Lar family protein and a three-helix minibinder: replacements, trial by trial

The target is Lar family protein; the sequence used may be a single domain of it.

Target sequence: MAEELKPCPFCGCSMRLESNRDWHRIVGDHSAECVFLDSETIMVPAIKYQLEIAIADWNARAVPAGHVVVPRELLERLYSSDTATALMAAAELRALLSEQE

Starting binder sequence: SNKRFFIRIVRRNAERWRRFVERLLRRARDSGRRRRRYEEALRKIQEVLDMANALEAALAAGDDVSHVSLRRLSRRNRDGRRTILNQ

In silico complex, binder last:
Amino acid sequence: MAEELKPCPFCGCSMRLESNRDWHRIVGDHSAECVFLDSETIMVPAIKYQLEIAIADWNARAVPAGHVVVPRELLERLYSSDTATALMAAAELRALLSEQE
Amino acid sequence: SNKRFFIRIVRRNAERWRRFVERLLRRARDSGRRRRRYEEALRKIQEVLDMANALEAALAAGDDVSHVSLRRLSRRNRDGRRTILNQ
């Protein structure tokens, strides 16, 4: 297992991988009230890279409240010795923070 | 939001299946039953995508998207998958 699957954000059940020659499946025993009706939550053809993409799709979550996603490049520019570069990065960060409000 | 996450999962999965079925149709030399099944599956996949787009637009407009509506999308997605798998 190269990457752990996050639990279902709706019902909290654990998720697992089940694969055969033809298909990869991301499977969870969702509660009866869950929006995901089938234990086979995501099913993709067993084609190169499709599993990794499906895992990434499942694990991608909304940023928690009170947090923002900041590009690494922006943070690197904040620490630039060039004052103009750093000031522009700070303005971009300020705009990004207000966008998340 | 969790609702937006759910709709994204369904949409991306339906898009992957559409591309896969379209490729099978372009490469199929069969006529008849197999071709009709894949064409039916594409219709069902498009219904899922249309519903997902409508629900996402409702969220963007600030409308409430009910749990029942999300489960209905899930049922449509299941129907499409079963058609592809001949189940």

No laboratory measurement stands behind what follows: the structures are computed, and each effect is called from a structure prediction model's own rating of the interface.

Trial 1. What consequence do three replacements in the binder, phenylalanine 5 to tryptophan, phenylalanine 6 to histidine and isoleucine 9 to leucine, have for its binding to the target? Result: Essentially none is predicted, so the starting design stays the running best. All three residues sit on the first helix. Phe5 touches the target's Pro9, Trp58 and Arg61; Trp5 adds Phe10 and Phe36, plus side-chain hydrogen bonds to the backbone of Asp57 and Ala60. His6 and Leu9 keep the old neighbors. A gain from the larger Trp5 may be offset by the polar His6, but the trial cannot separate them.

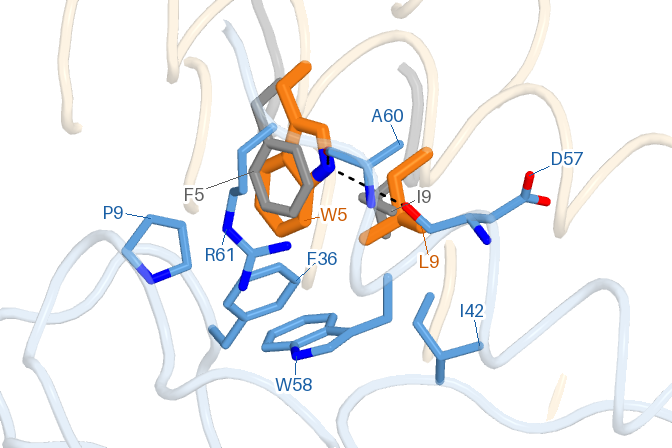
Phenylalanine 5 to tryptophan and isoleucine 9 to leucine, near target residues Pro9, Phe36, Asp57 and Trp58; the old side chain is gray, the new one orange and the target blue. Each close-up shows one of several predicted models, with close polar atoms joined by dashes; the discussion ignores those that don't recur across predictions.

Trial 2. Kindly say what you would expect phenylalanine 5 to tryptophan, together with arginine 16 to valine, to do to the strength of binding, if anything. Result: It is predicted to strengthen, plainly, and this design becomes the running best. Trp5 again reaches the target's Phe10 and Phe36 and hydrogen-bonds to the backbone of Asp57 and Trp58. On the same helix, Arg16 gives up a salt bridge with Asp57, while Val16 rests on Pro45 and Gln50. Broader aromatic contact probably helps, though the share owed to Val16 is unknown.

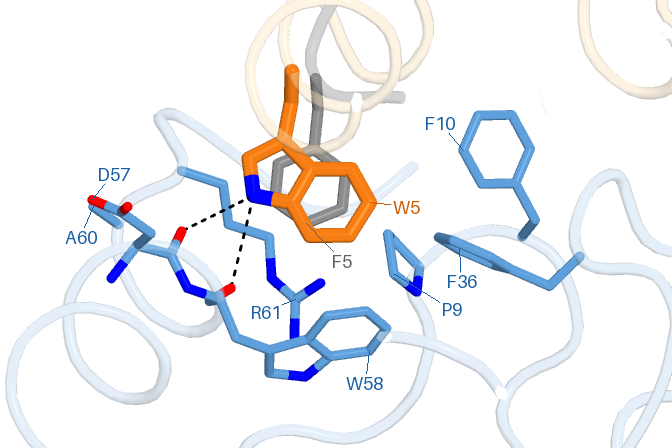
Phenylalanine 5 to tryptophan, near target residues Pro9, Phe10, Phe36, Asp57 and Trp58.

Trial 3. Do phenylalanine 6 to tryptophan and arginine 75 to leucine bring about stronger binding than that of the running best? Result: No, binding is predicted to weaken greatly, and the running best stands. Phe6, on the first helix, lies against the target's Phe10, Val35 and Phe36. Trp6 keeps only Phe36 and adds Ile42, and neighboring Trp5 loses its contact with Phe36. On the third helix, Leu75 loses Arg75's contact with Leu37. Tryptophan may simply be too big for the space Phe6 fills, although Leu75 could share the blame.

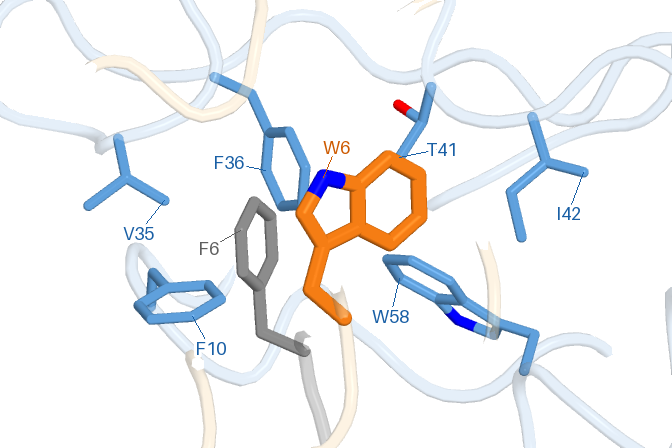
Phenylalanine 6 to tryptophan, near target residues Phe10, Val35, Phe36 and Ile42.

Trial 4. What consequence do arginine 12 to glutamate, arginine 71 to histidine and arginine 78 to glutamate have for binding? Result: Binding is predicted to become much weaker; the running best is kept. Arg12, on the first helix, forms a salt bridge with the target's Asp57, and Arg78, on the third, forms one with Asp38. Glu12 now faces Asp57 and Glu78 comes near the target's Glu40, so like charges meet. His71 also loses Arg71's hydrogen bonds to the backbone of Ala32 and Cys34. Charge repulsion is the likeliest reason, without a way to apportion it.

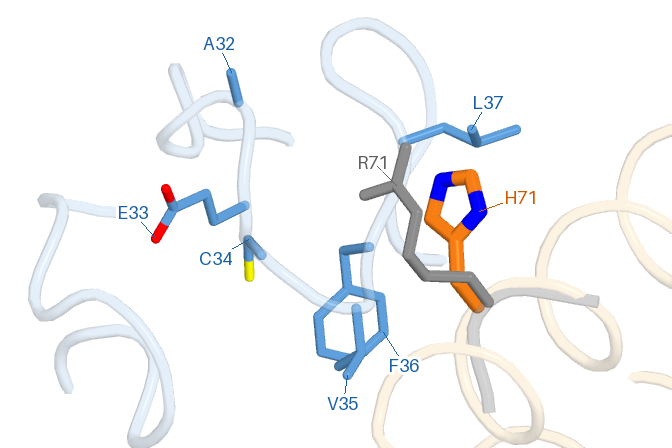
Arginine 71 to histidine, near target residues Ala32, Cys34, Val35 and Leu37.

Trial 5. Kindly say what you would expect arginine 12 to isoleucine and arginine 71 to leucine to do to the strength of binding. Result: They are predicted to weaken it, and the running best does not change. Ile12 still touches the target's Asp57 but cannot form the salt bridge. Leu71 stays against Val35 and Leu37 but gives up both backbone hydrogen bonds. Each replacement trades a polar partnership for a greasy side chain, which probably costs more than it returns; the two losses come together.

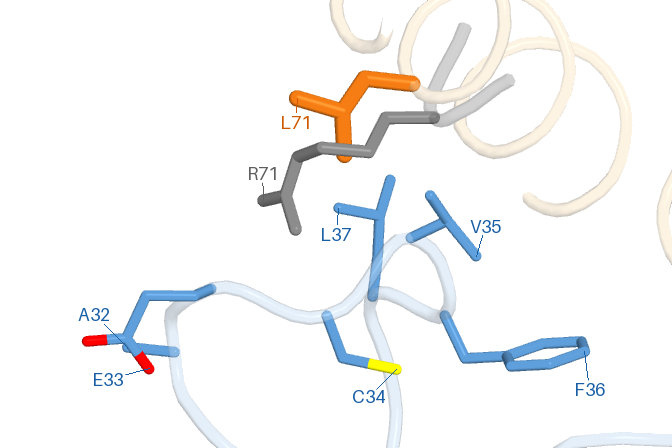
Arginine 71 to leucine, near target residues Ala32, Cys34, Val35 and Leu37.

Trial 6. Do lysine 3 to methionine and phenylalanine 6 to leucine bring about stronger binding than that of the running best? Result: No; predicted binding is about the same, and the running best remains. Lys3 and Met3 both make only marginal contact with the target's Phe10. Leu6 keeps all of Phe6's neighbors, Phe10, Val35 and Phe36. A smaller hydrophobic side chain seems to serve here as well as an aromatic one.

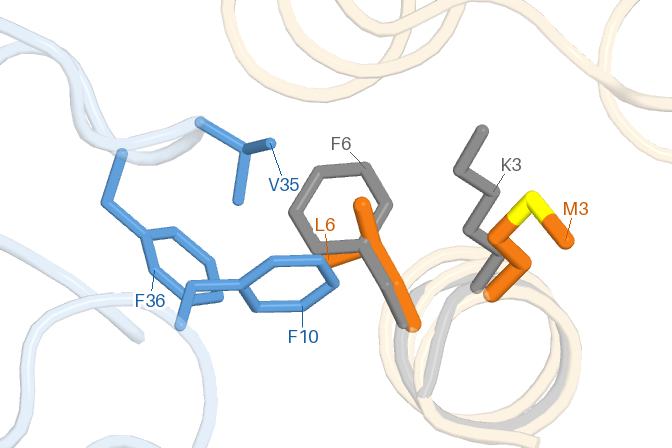
Phenylalanine 6 to leucine and lysine 3 to methionine, near target residues Phe10, Val35 and Phe36.

Trial 7. What consequence do asparagine 13 to proline and arginine 75 to asparagine have for binding? Result: Practically none is predicted, so the running best holds. Asn13, on the first helix, touches the target's Ile42 and hydrogen-bonds to the backbone of Met43. Pro13 loses that bond but touches both Ile42 and Val44. Asn75 keeps Arg75's contact with Leu37. The added contact with Val44 may make up for the lost bond, though proline is usually a risky choice within a helix.

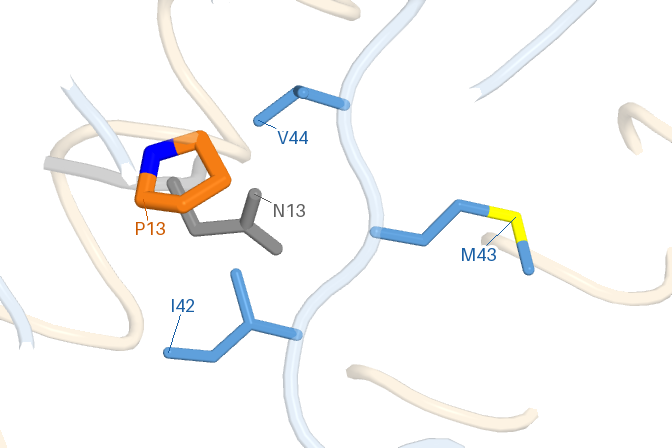
Asparagine 13 to proline, near target residues Ile42, Met43 and Val44.

Trial 8. Kindly say what you would expect asparagine 2 to aspartate and phenylalanine 20 to tyrosine to do to the strength of binding. Result: Probably nothing, by the prediction, and the running best is retained. The two residues lie toward opposite ends of the first helix. Asp2 keeps Asn2's contacts with the target's Pro9 and Phe10, and Tyr20 keeps Phe20's with Pro45 and Ile47. Both replacements are close in size to the originals, which fits the lack of change.

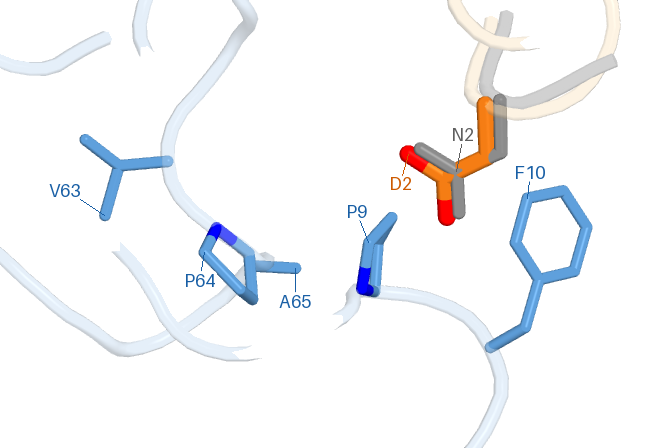
Asparagine 2 to aspartate, near target residues Pro9 and Phe10.

Trial 9. Do asparagine 2 to tyrosine and arginine 71 to leucine bring about stronger binding than that of the running best? Result: No, binding is predicted to weaken, and the running best stays in place. Tyr2 keeps the target's Pro9 and Phe10 and adds Arg61. Leu71 again touches Val35 and Leu37 without the hydrogen bonds to the backbone of Ala32 and Cys34. The missing bonds are a plausible cause, but Tyr2 cannot be cleared.

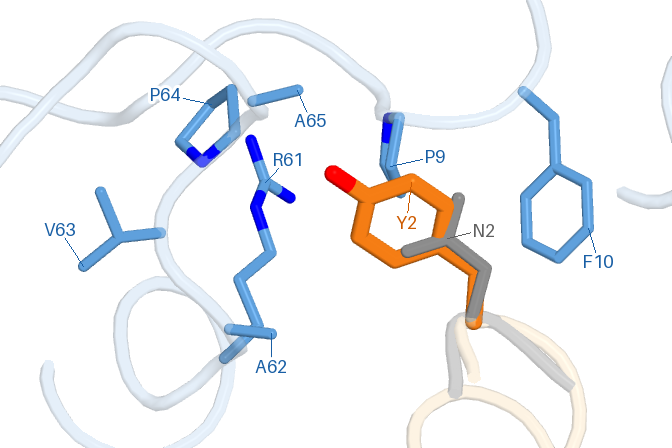
Asparagine 2 to tyrosine, near target residues Pro9, Phe10 and Arg61.

Trial 10. What consequence do asparagine 13 to aspartate and arginine 23 to glutamate have for binding? Result: Binding is predicted to become weaker, and the running best is unchanged. Asp13 loses the hydrogen bond to the backbone of the target's Met43 and keeps only marginal contact with Ile42, Met43 and Val44. Arg23, farther along the first helix, grazes Ile47, and Glu23 touches nothing steadily. A negative charge probably suits this mostly hydrophobic strand poorly.

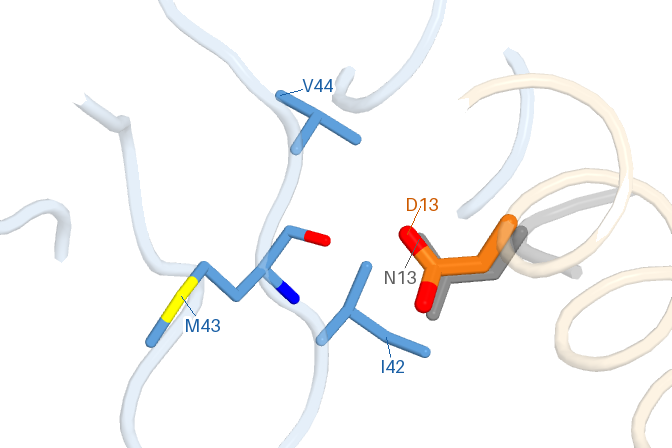
Asparagine 13 to aspartate, near target residues Ile42, Met43 and Val44.

Trial 11. Kindly say what you would expect arginine 8 to glutamine, arginine 71 to glutamine and leucine 85 to asparagine to do to the strength of binding. Result: They are predicted to weaken it, and the running best carries on. Gln8 loses Arg8's hydrogen bond to the backbone of the target's Ala60. Gln71 keeps the bond to Cys34 but not the one to Ala32. Near the end of the third helix, Asn85 barely reaches Met43, which Leu85 had covered. Shorter or more polar side chains probably give up contact at all three places, and no one of them can be singled out.

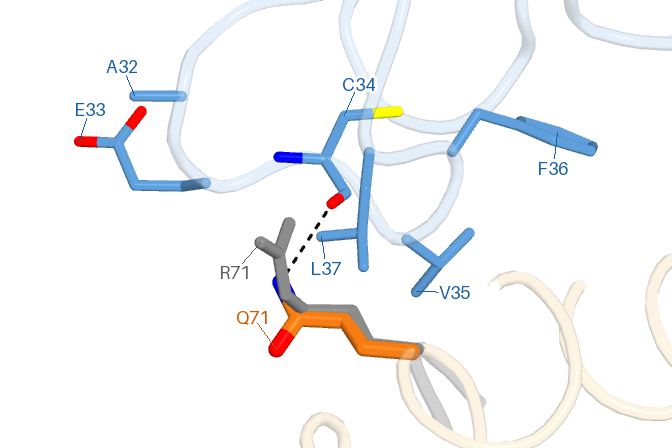
Arginine 71 to glutamine, near target residues Ala32, Cys34, Val35 and Leu37.

Trial 12. Do arginine 12 to glutamate and leucine 70 to proline bring about stronger binding than that of the running best? Result: No, binding is predicted to weaken greatly, and the running best stands. In the running best, Arg12 pairs with the target's Asp57, and Leu70, on the third helix, rests on Val35. The variant's placement on the target is too uncertain for its new contacts to be read. Glutamate reverses a useful charge and proline tends to disrupt helices, so either could be responsible.

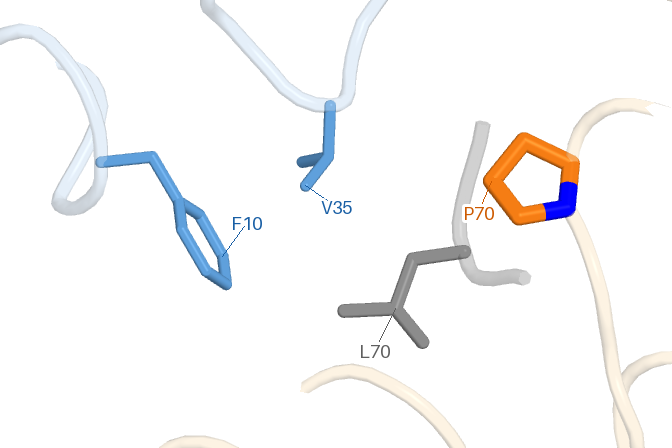
Leucine 70 to proline, with the variant laid onto the earlier design's pose, near target residues Phe10 and Val35.

Trial 13. What consequence do lysine 3 to threonine, phenylalanine 6 to leucine and leucine 70 to methionine have for binding? Result: Next to none is predicted, and the running best is kept. Thr3 remains at the edge of the target's Phe10, and Leu6 holds Phe6's three neighbors. Met70 keeps Val35 and adds Phe10. Hydrophobic side chains replace hydrophobic ones at positions 6 and 70, which probably explains the small effect.

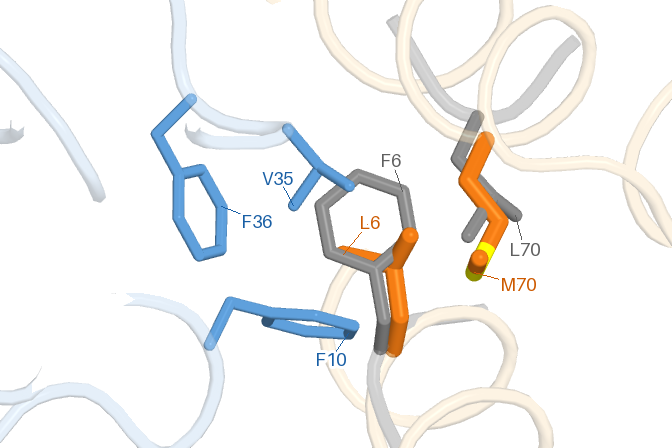
Phenylalanine 6 to leucine and leucine 70 to methionine, near target residues Phe10, Val35 and Phe36.

Trial 14. Kindly say what you would expect phenylalanine 6 to methionine, histidine 67 to methionine and arginine 71 to histidine to do to the strength of binding. Result: Probably very little, by the prediction, so the running best remains. Met6 keeps the target's Phe10, Val35 and Phe36. Met67, on the third helix, keeps His67's contact with Val35 and adds Phe10. His71 here retains the hydrogen bond to the backbone of Cys34 but loses the one to Ala32. Added hydrophobic contact from Met67 may offset that loss.

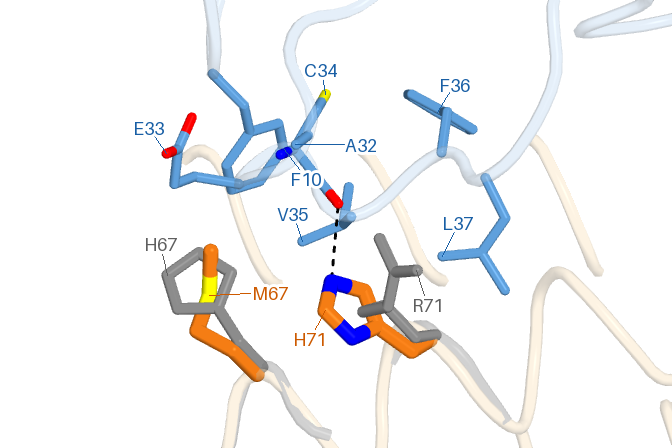
Arginine 71 to histidine and histidine 67 to methionine, near target residues Phe10, Ala32, Cys34, Val35 and Leu37.

Trial 15. Do glutamate 40 to arginine and serine 74 to leucine, both in the binder, bring about stronger binding than that of the running best? Result: Yes, plainly stronger binding is predicted, and this design becomes the running best. Position 40, on the second helix, has no steady contact with the target before or after. Ser74, on the third helix, touches the target's Leu37; Leu74 touches Leu37 and Phe36. The larger hydrophobic side chain is the likelier source of the gain, though the contacts cannot rule out an indirect effect of Arg40.

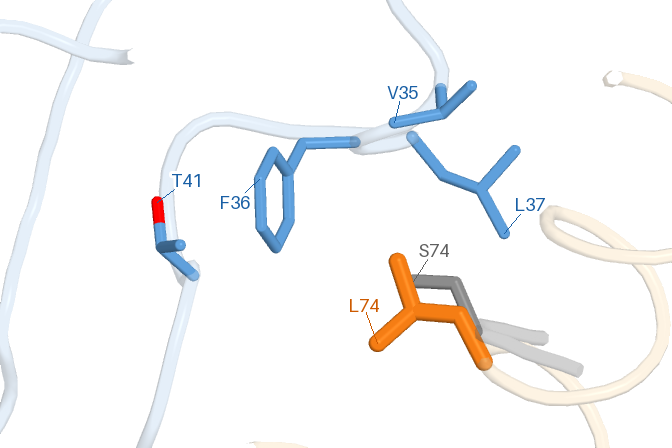
Serine 74 to leucine, near target residues Val35, Phe36 and Leu37.

Trial 16. What consequence do histidine 67 to arginine and arginine 82 to lysine have for binding? Result: No real change is predicted, and the running best holds. Arg67 keeps His67's contact with the target's Val35 and gains a hydrogen bond to the backbone of Glu33. Lys82 loses only a faint touch on Asp38. Why the new bond brings no benefit is not clear from the contacts.

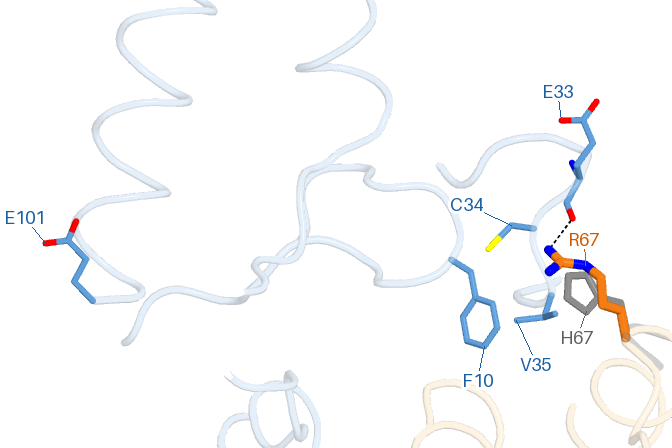
Histidine 67 to arginine, near target residues Glu33, Cys34 and Val35.

Trial 17. Kindly say what you would expect lysine 3 to glycine and tryptophan 5 to tyrosine to do to the strength of binding. Result: They are predicted to weaken it, and the running best is unchanged. Tyr5 still hydrogen-bonds to the backbone of the target's Trp58 and touches Ala60, but it loses Phe36. Gly3 drops the slight contact with Phe10. The smaller aromatic ring probably covers less of the target, while glycine may also loosen the helix.

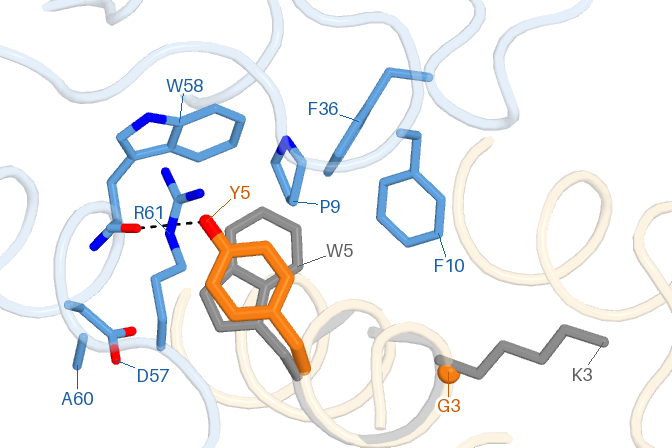
Tryptophan 5 to tyrosine and lysine 3 to glycine, near target residues Pro9, Phe10, Phe36 and Trp58.

Trial 18. Do isoleucine 9 to leucine, glutamate 47 to alanine and histidine 67 to leucine, all in the binder, bring about stronger binding than that of the running best? Result: Yes, plainly stronger binding is predicted, and this design becomes the running best. Ile9 touches the target's Ile42 and Asp57; Leu9 also touches Phe36 and Trp58. Position 47, on the second helix, makes no steady contact either way, and Leu67 only grazes Phe10 and Val35. Arg78 gains a salt bridge with the target's Glu40. Leu9's wider hydrophobic contact probably contributes, but the gain belongs to the set.

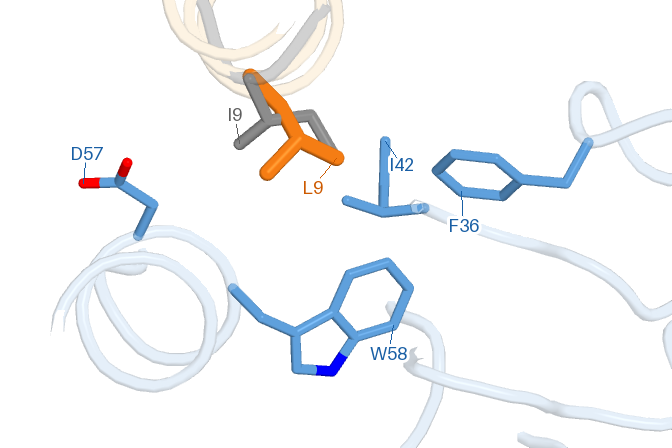
Isoleucine 9 to leucine, near target residues Phe36, Ile42, Asp57 and Trp58.

Trial 19. What consequence do phenylalanine 6 to leucine and leucine 9 to lysine have for binding? Result: Binding is predicted to become much weaker, and the running best stays. Leu6 keeps Phe6's neighbors. Lys9 gains a salt bridge with the target's Asp57 but loses Phe36, and Trp5 loses Phe36 too. A charged side chain probably fits poorly among these hydrophobic residues, even with an acid nearby. Leucine at position 6 made little difference in two earlier sets, so Lys9 is the likelier culprit.

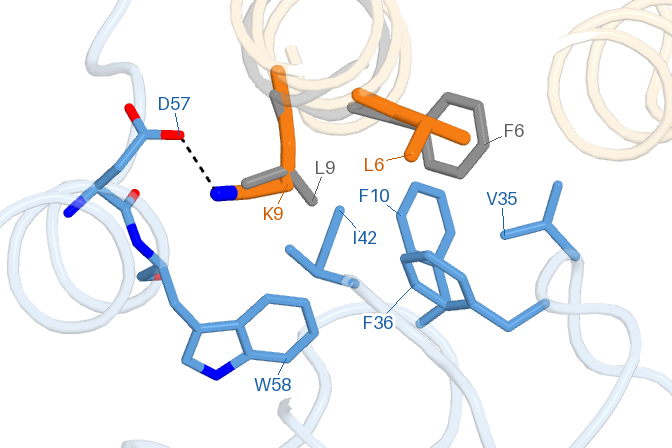
Leucine 9 to lysine and phenylalanine 6 to leucine, near target residues Phe10, Phe36, Ile42, Asp57 and Trp58.

The overall best is the design from trial 18, predicted to bind far better than the starting design. It carries Trp5, Leu9, Val16, Arg40, Ala47, Leu67 and Leu74.

Final binder sequence: SNKRWFIRLVRRNAEVWRRFVERLLRRARDSGRRRRRYERALRKIQAVLDMANALEAALAAGDDVSLVSLRRLLRRNRDGRRTILNQ

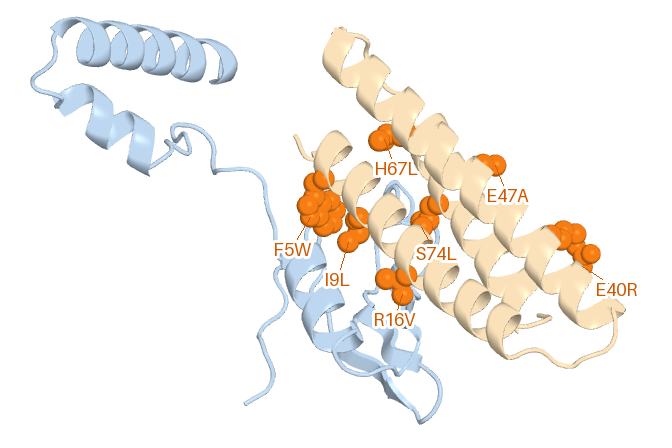
The whole final complex, with the target pale blue, the binder pale orange and the side chains that differ from the start shown as orange spheres.

What this target wants from a binder, as far as the predictions go, is a hydrophobic first helix with well-placed charges, backed by the third helix. At position 5 they favor tryptophan, which covers Pro9, Phe10, Phe36 and Trp58. Position 6 accepts phenylalanine, leucine or methionine, while tryptophan appears in a much weaker set. Position 9 favors leucine and probably not lysine. Position 12 favors arginine opposite Asp57; glutamate there appears in two much weaker sets. At position 13, asparagine and proline both pass, but aspartate looks doubtful.

On the third helix, position 70 suits leucine or methionine, and proline is best avoided. Arginine at position 71 looks useful for its hydrogen bonds to the target's backbone: leucine and glutamine come with losses, while histidine gives mixed results. Leucine at position 74 probably helps by covering Phe36 and Leu37. Arginine at position 78 suits the acids Asp38 and Glu40, where glutamate would meet like charge. Position 67 is tolerant. Most of these replacements were tried in company, so the advice for single positions remains provisional.